Antibody variants against a YCII-related protein from Pantoea

The surface covered by this antibody Fv is mostly helical, with a few loop residues at its edges. It belongs to a YCII-related domain-containing protein from Pantoea and mixes charged, polar and hydrophobic side chains. All structures and outcomes here were computed rather than measured, and real binding may differ.

The target: MLFAVRFYDRADRADIRKIYMDAHLQWLESVRSGVLIAGSLREHATAHPDGALWIVEAESKEAVETLLKQDPFWQVGLRHNVDIRLWSKAFDSPVTL

The starting design: VH: EVQLVQSGAEVKKPGESLKISCKGSGYTFTKHILGWVRQMPGKGLEWMGDIFPDISVIYYSEKFKVQVTISADKSISTAYLQWSSLKASDTAMYYCARLRGPDSRDYGYWGQGTLVTVSS VL: DIVMTQTPLSLSVTPGQPASISCRSSQSLLGYDGSSLLHWYLQKPGQSPQLLIYEASNRFEGVPDRFSGSGSGTDFTLKISRVEAEDVGVYYCMQTVLLQVTFGQGTKVEIK

Here is the predicted structure of the unmutated complex.
Amino acid sequence: MLFAVRFYDRADRADIRKIYMDAHLQWLESVRSGVLIAGSLREHATAHPDGALWIVEAESKEAVETLLKQDPFWQVGLRHNVDIRLWSKAFDSPVTL
Amino acid sequence: EVQLVQSGAEVKKPGESLKISCKGSGYTFTKHILGWVRQMPGKGLEWMGDIFPDISVIYYSEKFKVQVTISADKSISTAYLQWSSLKASDTAMYYCARLRGPDSRDYGYWGQGTLVTVSS
Amino acid sequence: DIVMTQTPLSLSVTPGQPASISCRSSQSLLGYDGSSLLHWYLQKPGQSPQLLIYEASNRFEGVPDRFSGSGSGTDFTLKISRVEAEDVGVYYCMQTVLLQVTFGQGTKVEIK
Repeated sequence: MLFAVRFYDRADRADIRKIYMDAHLQWLESVRSGVLIAGSLREHATAHPDGALWIVEAESKEAVETLLKQDPFWQVGLRHNVDIRLWSKAFDSPVTL
Repeated sequence: EVQLVQSGAEVKKPGESLKISCKGSGYTFTKHILGWVRQMPGKGLEWMGDIFPDISVIYYSEKFKVQVTISADKSISTAYLQWSSLKASDTAMYYCARLRGPDSRDYGYWGQGTLVTVSS
Repeated sequence: DIVMTQTPLSLSVTPGQPASISCRSSQSLLGYDGSSLLHWYLQKPGQSPQLLIYEASNRFEGVPDRFSGSGSGTDFTLKISRVEAEDVGVYYCMQTVLLQVTFGQGTKVEIK
């Protein structure tokens, strides 16, 4: 199953993001087999990120919750909230970004 | 003028509780991560955990997360390390340390250390 | 966890001679911005650790220029161009790439 995972970060915490970005990226690399797409979100091109969007392959919503709690950004309190939804491709062809 | 002043040496018996302190001055206490480091007699340095006082987030070393509690009182710019039941193996020097700056991960400033001796 | 291995564990140096300490990590310490998240500390006898070098090669304020750091990836070196009596102590490397911070086991430097 595929899940869309939408993170909402604490406001005005670019310091936390900078401090722990390397730990976060190292962890993300280790879970790329399950976190198929990962990226930050921001309001406009020059804004600081205020969240993230992932597409995750997992057996259940509970498996996604267990996975995301391992994220350094979750562990240090950058993520204020998360929304997890089942996600379906509109077309059968592979997605290329 | 960044200073970290730790509480004095402690002599305790196994099973007793203990809370040691680290008072920060010369900077905005809530804006900086402060960590605790253990050094057993004749041994190297071991990171125990960090506290981010601003958002009250604590991150523990996996080795220490069930053995100690890290906390802070922002009103008096003080961080704490505490045990509910000491063991002889807790005999060590304990340092608090602050990151060099808000964007750094290295400890630039260190307390003087608190020697904890646990013996029967 | 990232394992940090220092060599040698003990070093006796004639005053005025150079010294070199190696630190090897079990995985790359390269940060996202291209910096190396490897730091060096000195603990003099009876004292708290003090920062010498941050991010592989930057001297902390007040550190004499006889101390220099180099390296990248998994292999790092601390050099003392001319060892003085005040340089005696234990040198530690430390990584902060991961949340779980780890130190090397230490290198004791003595004057002979």

Residues are numbered sequentially along each chain, not by an antibody scheme. Each trial mutated the best design so far, called the parent. The first parent could not be placed confidently on the target.

Trial 1 combined heavy D54E with light Y32S, and the predicted verdict was an impaired binder. It lengthened an acid in CDR-H2 and removed an aromatic ring from CDR-L1. Neither design had a reliable pose, so contacts could not explain the decline.

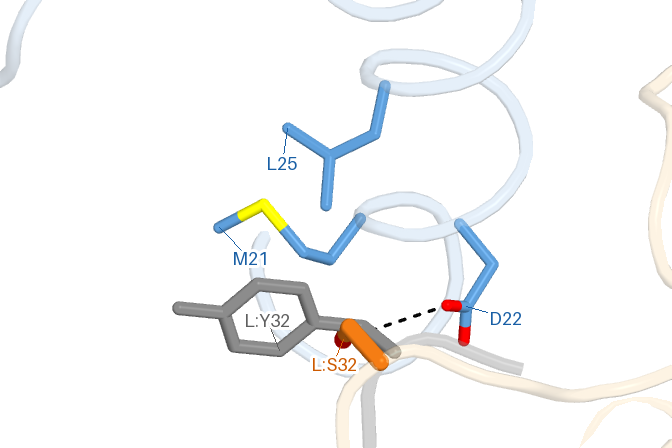
Light Y32S near target M21, D22 and L25, with the old side chain gray, the new one orange and target residues blue. In every panel, a dashed line is a polar contact in that particular model; only those that persist from model to model count as bonds in the text.

Trial 2, light G31H, seemed to hurt predicted binding. Histidine put a ring where CDR-L1 had a flexible glycine, but with the placement still uncertain, the cause was unclear.

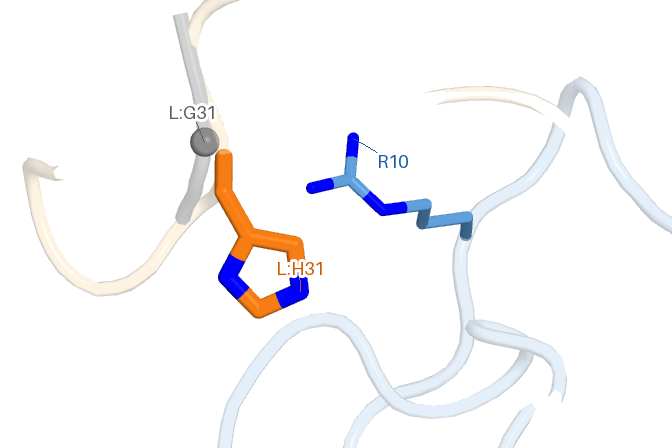
Light G31H near target R10, with the old binder laid onto the new pose.

In trial 3, the light V97L variant was predicted to associate far more readily than the parent, and replaced it. A confident pose emerged, with light L97 in CDR-L3 resting against target D22 and making a backbone-to-backbone hydrogen bond with target A23. Leucine reaches farther than valine and branches farther from the backbone, which may have let the loop settle against the helix.

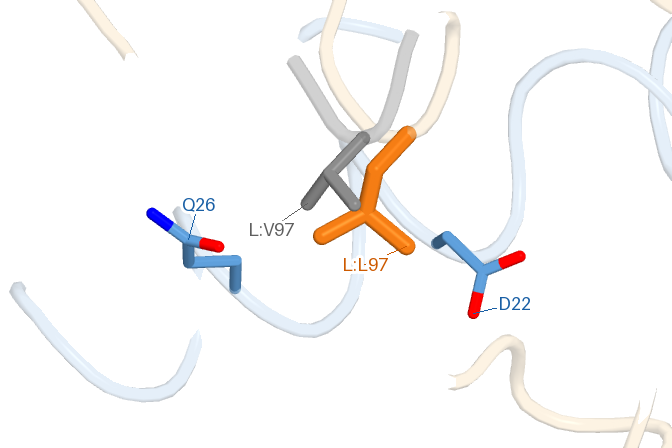
Light V97L with target D22 and Q26.

Introducing heavy V57L/S104I in trial 4 left modelled binding about the same, so the parent stayed. Heavy 57 lay against target V76 as either valine or leucine, and heavy 104 only grazed target I19 despite its added bulk. Elsewhere, light L97 gained contact with target Q26, while heavy R105 lost its salt bridge to target D22.

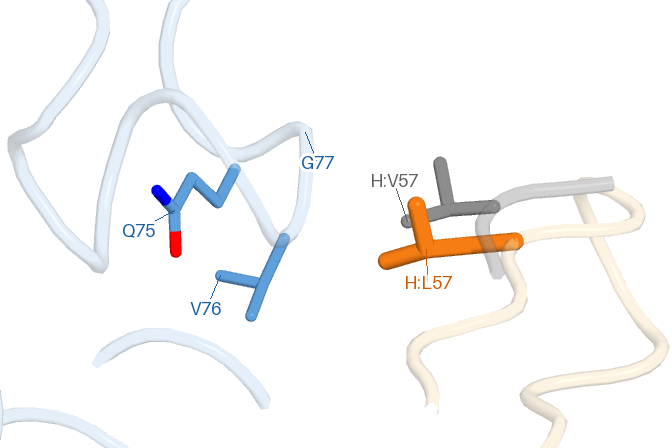
Heavy V57L with target Q75, V76 and G77.

The prediction for trial 5, light G31R, placed it far below the parent. The glycine had just brushed target D22, and although arginine could in principle pair with that acid, the confident pose disappeared. As with histidine, the loop may have lacked room or needed glycine's backbone freedom.

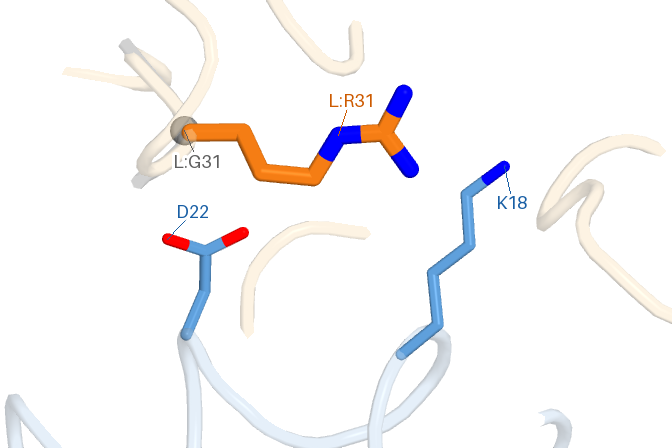
Light G31R laid onto the parent's pose, with target K18 and D22.

For light L37R/L98T in trial 6, the computed verdict was an equivalent binder, which was not kept. Light R37 turned a glancing contact with target D22 into packing and a salt bridge, but heavy R105 lost its own bridge to that acid. Light L98 had packed against target Q26, whereas the smaller threonine only skimmed it and target A23. Gains and losses may have cancelled.

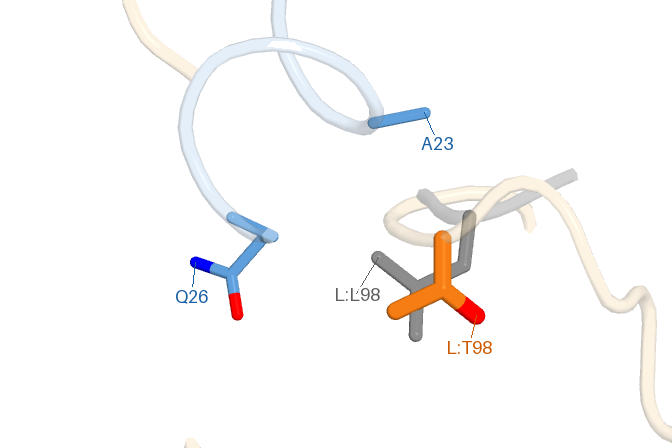
Light L98T with target A23 and Q26.

Trial 7, heavy R105K with light Y32A, appeared to weaken modelled binding. The lysine preserved packing with target I19 and the bridge to target D22, and added a hydrogen bond to the I19 backbone. Light A32 kept its backbone hydrogen bond to target D22 but lost the tyrosine's packing against target M21 and D22. The missing ring was the likelier cause, though it was not tested alone.

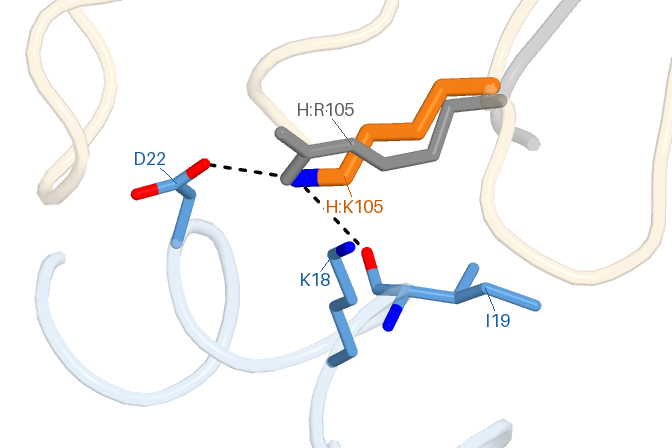
Heavy R105K with target K18, I19 and D22.

In trial 8, the variant with heavy I33G and light G31K was expected to associate far less readily than the parent. Heavy I33 had leaned on target Y20 and light G31 had grazed target D22, but now no reliable pose remained. Removing a hydrophobic contact, replacing that glycine again, or both could have been responsible.

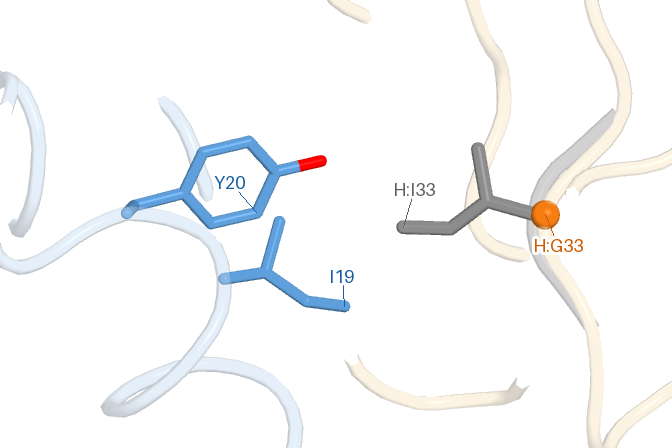
Heavy I33G laid onto the parent's pose, with target I19 and Y20.

Introducing heavy I58T/R105K in trial 9 left predicted binding intact and the parent in place. Heavy 58 stayed at the fringe of target Q75, and heavy K105 again held target I19 and D22, with the extra bond to the I19 backbone. Lysine thus looked an adequate stand-in for arginine, pointing further toward light Y32A as the problem in trial 7.

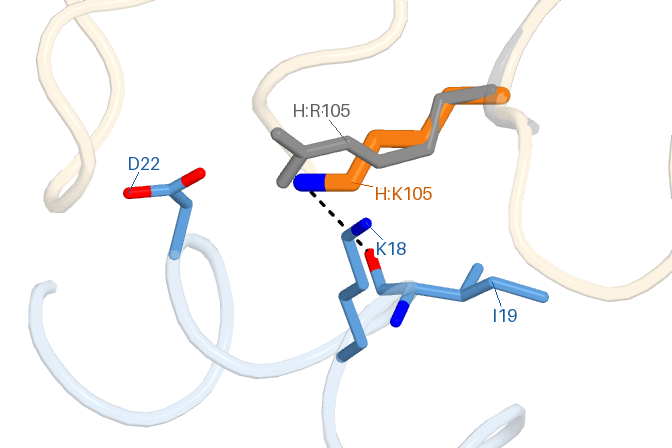
Heavy R105K beside target K18, I19 and D22.

Modelling of trial 10, heavy F52D/I58S, placed it far above the parent, and both mutations were carried forward. Heavy 52 traded packing against target I16 for a salt bridge with target R13, while heavy 58 still hardly met target Q75. Packing also appeared between heavy R105 and target Y20, light L37 and target D22, and light L97 and target Q26. Heavy D103 lost its packing with target D15, and heavy R105 its bridge to target D22. The new charge pair was a plausible source of the gain, though the mutations came together.

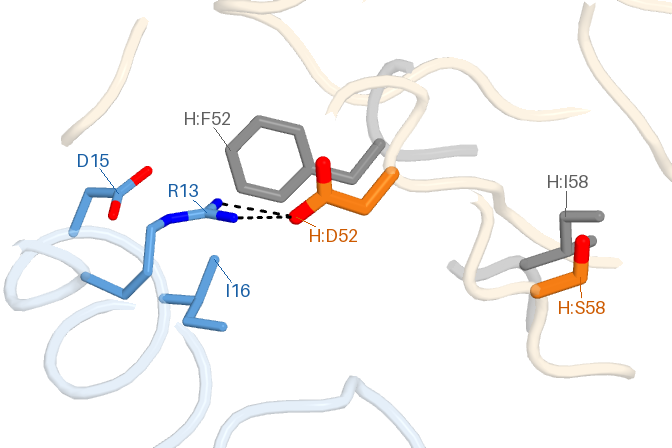
Heavy F52D/I58S with target R13, D15 and I16.

Trial 11 tried heavy D52N, and the predicted verdict was a greatly impaired binder. Where aspartate had bridged to target R13, asparagine gave no dependable pose. The two are nearly the same size and shape, which suggested that the negative charge mattered.

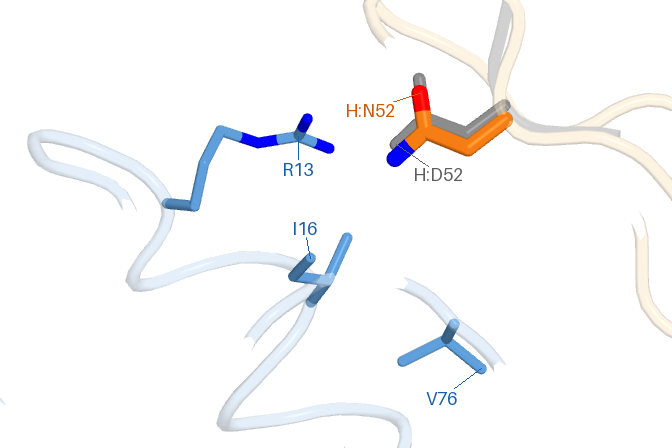
Heavy D52N laid onto the parent's pose, with target R13, I16 and V76.

Trial 12, heavy Y59N, seemed to hurt computed binding badly. The tyrosine had packed against target Q75, whereas asparagine made only faint contact with target Y20, Q75 and V76. The loss spread, with heavy R105, light L97 and light L99 giving up packing against target Y20, Q26 and Q75, respectively. A large ring here probably helped seat the neighboring loops.

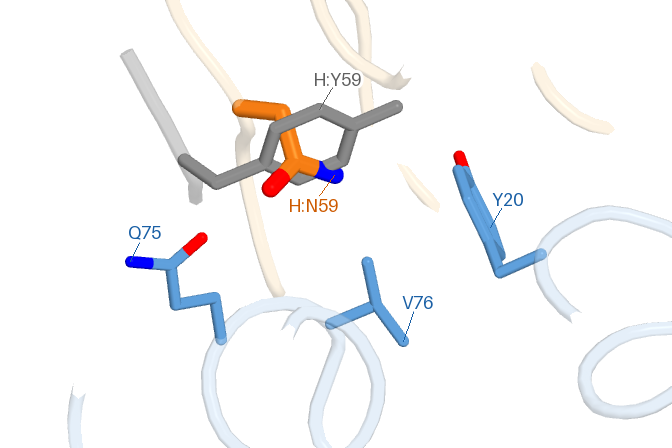
Heavy Y59N with target Y20, Q75 and V76.

In trial 13, the light L99A variant was predicted to associate far less readily than the parent. The leucine had nestled against target Y20, P72 and Q75, spanning two stretches distant in sequence. Alanine was presumably too short to fill that space, and the pose became uncertain.

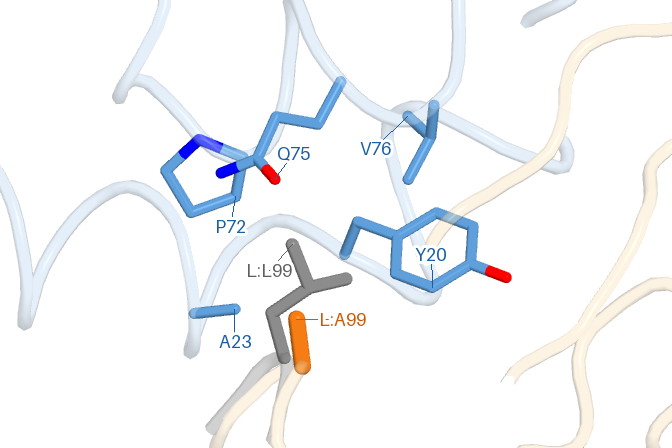
Light L99A laid onto the parent's pose, with target Y20, A23, P72, Q75 and V76.

Introducing heavy Y59W and light L37K in trial 14 raised predicted binding, and this variant became the parent. The larger ring shifted its packing from target Q75 to the more hydrophobic Y20 and V76. Light K37 replaced a nonpolar contact with target D22 by a salt bridge, while light Y32 stopped packing against that acid. Both mutations suited their surroundings, and neither could be credited alone.

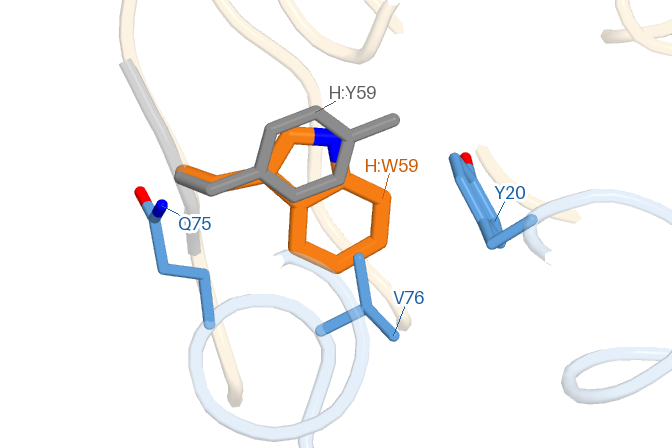
Heavy Y59W with target Y20, Q75 and V76.

The prediction for trial 15, heavy R105W with light Y32W, placed it below the parent. Heavy 105 moved from target I19 and Y20 to K18 and I19, adding a hydrogen bond to the I19 backbone. Light W32 reproduced the tyrosine's contacts with target M21, L25 and D22, and heavy D103 even gained packing with target D15 and a bridge to target K18. Lost charge or lost contact with target Y20 may have mattered, but the contacts gave no clear explanation.

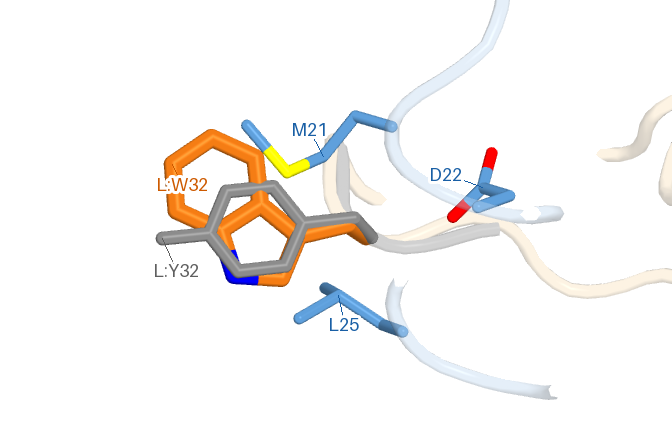
Light Y32W with target M21, D22 and L25.

For heavy P102V with light Q27S in trial 16, the modelled verdict was an equivalent binder, and the parent stayed. Valine packed against target D15, which proline had only brushed, while the shorter serine lost glutamine's hydrogen bond to target Q26. One change may have offset the other.

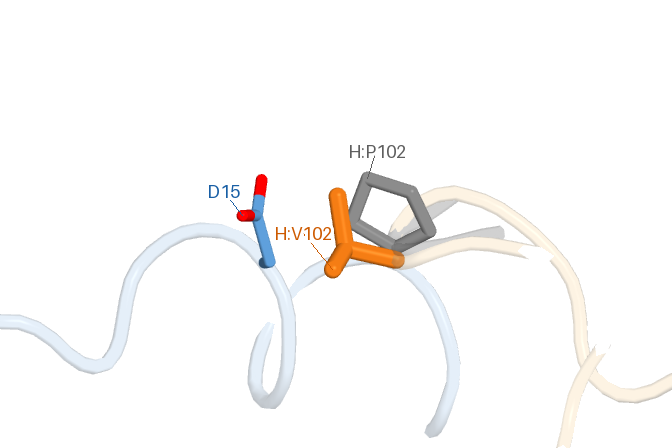
Heavy P102V with target D15.

Trial 17, heavy V57A/D103N, seemed neutral for predicted binding and was not kept. Alanine retained little of the valine's contact with target V76, and heavy 103 remained peripheral near target K18 and I19. New packing of heavy W59 against target Q75 and heavy P102 against target D15 may have compensated.

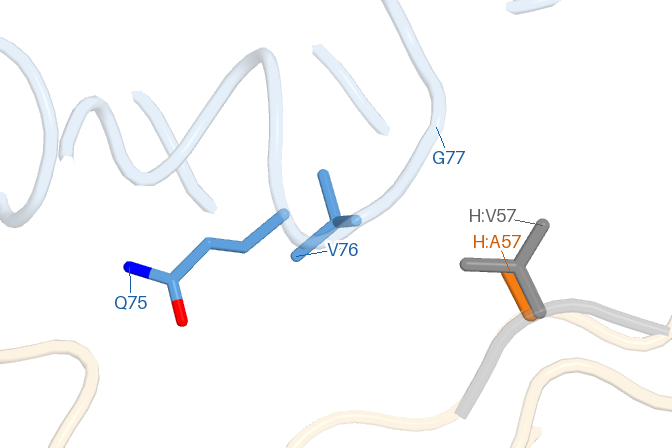
Heavy V57A with target Q75, V76 and G77.

The best design overall came from trial 14 and carried heavy F52D/I58S/Y59W and light L37K/V97L. It had a confidently modelled interface and was predicted to bind far better than the start.

Its sequence: VH: EVQLVQSGAEVKKPGESLKISCKGSGYTFTKHILGWVRQMPGKGLEWMGDIDPDISVSWYSEKFKVQVTISADKSISTAYLQWSSLKASDTAMYYCARLRGPDSRDYGYWGQGTLVTVSS VL: DIVMTQTPLSLSVTPGQPASISCRSSQSLLGYDGSSKLHWYLQKPGQSPQLLIYEASNRFEGVPDRFSGSGSGTDFTLKISRVEAEDVGVYYCMQTLLLQVTFGQGTKVEIK

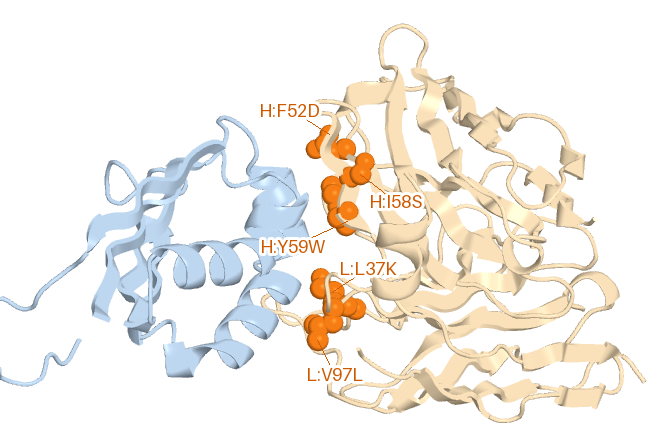
The final complex, with the target pale blue, the binder pale orange and side chains that differ from the start as orange spheres.

For this target, the predictions favored a hydrophobic center flanked by matched charges. Target Y20 was surrounded by heavy I33, a large aromatic at heavy 59, a long basic side chain at heavy 105 and leucine at light 99. An acid at heavy 52 paired with target R13, and lysine at light 37 with target D22. Leucine at light 97 lay against target D22 and Q26 with its backbone bonded to A23, and light Y32 covered target M21 and L25. Light Q27 and L98 also met target Q26, and heavy I55 rested on target R10 and G77.

The predictions disfavored neutralizing heavy D52, shrinking heavy 59 or light L99, and putting a large side chain at light G31. Replacing heavy I33 or light Y32, or placing tryptophan at heavy 105, also fared poorly, although these were tried only in pairs. Heavy 57, 58 and 102 to 104 appeared the most tolerant of change.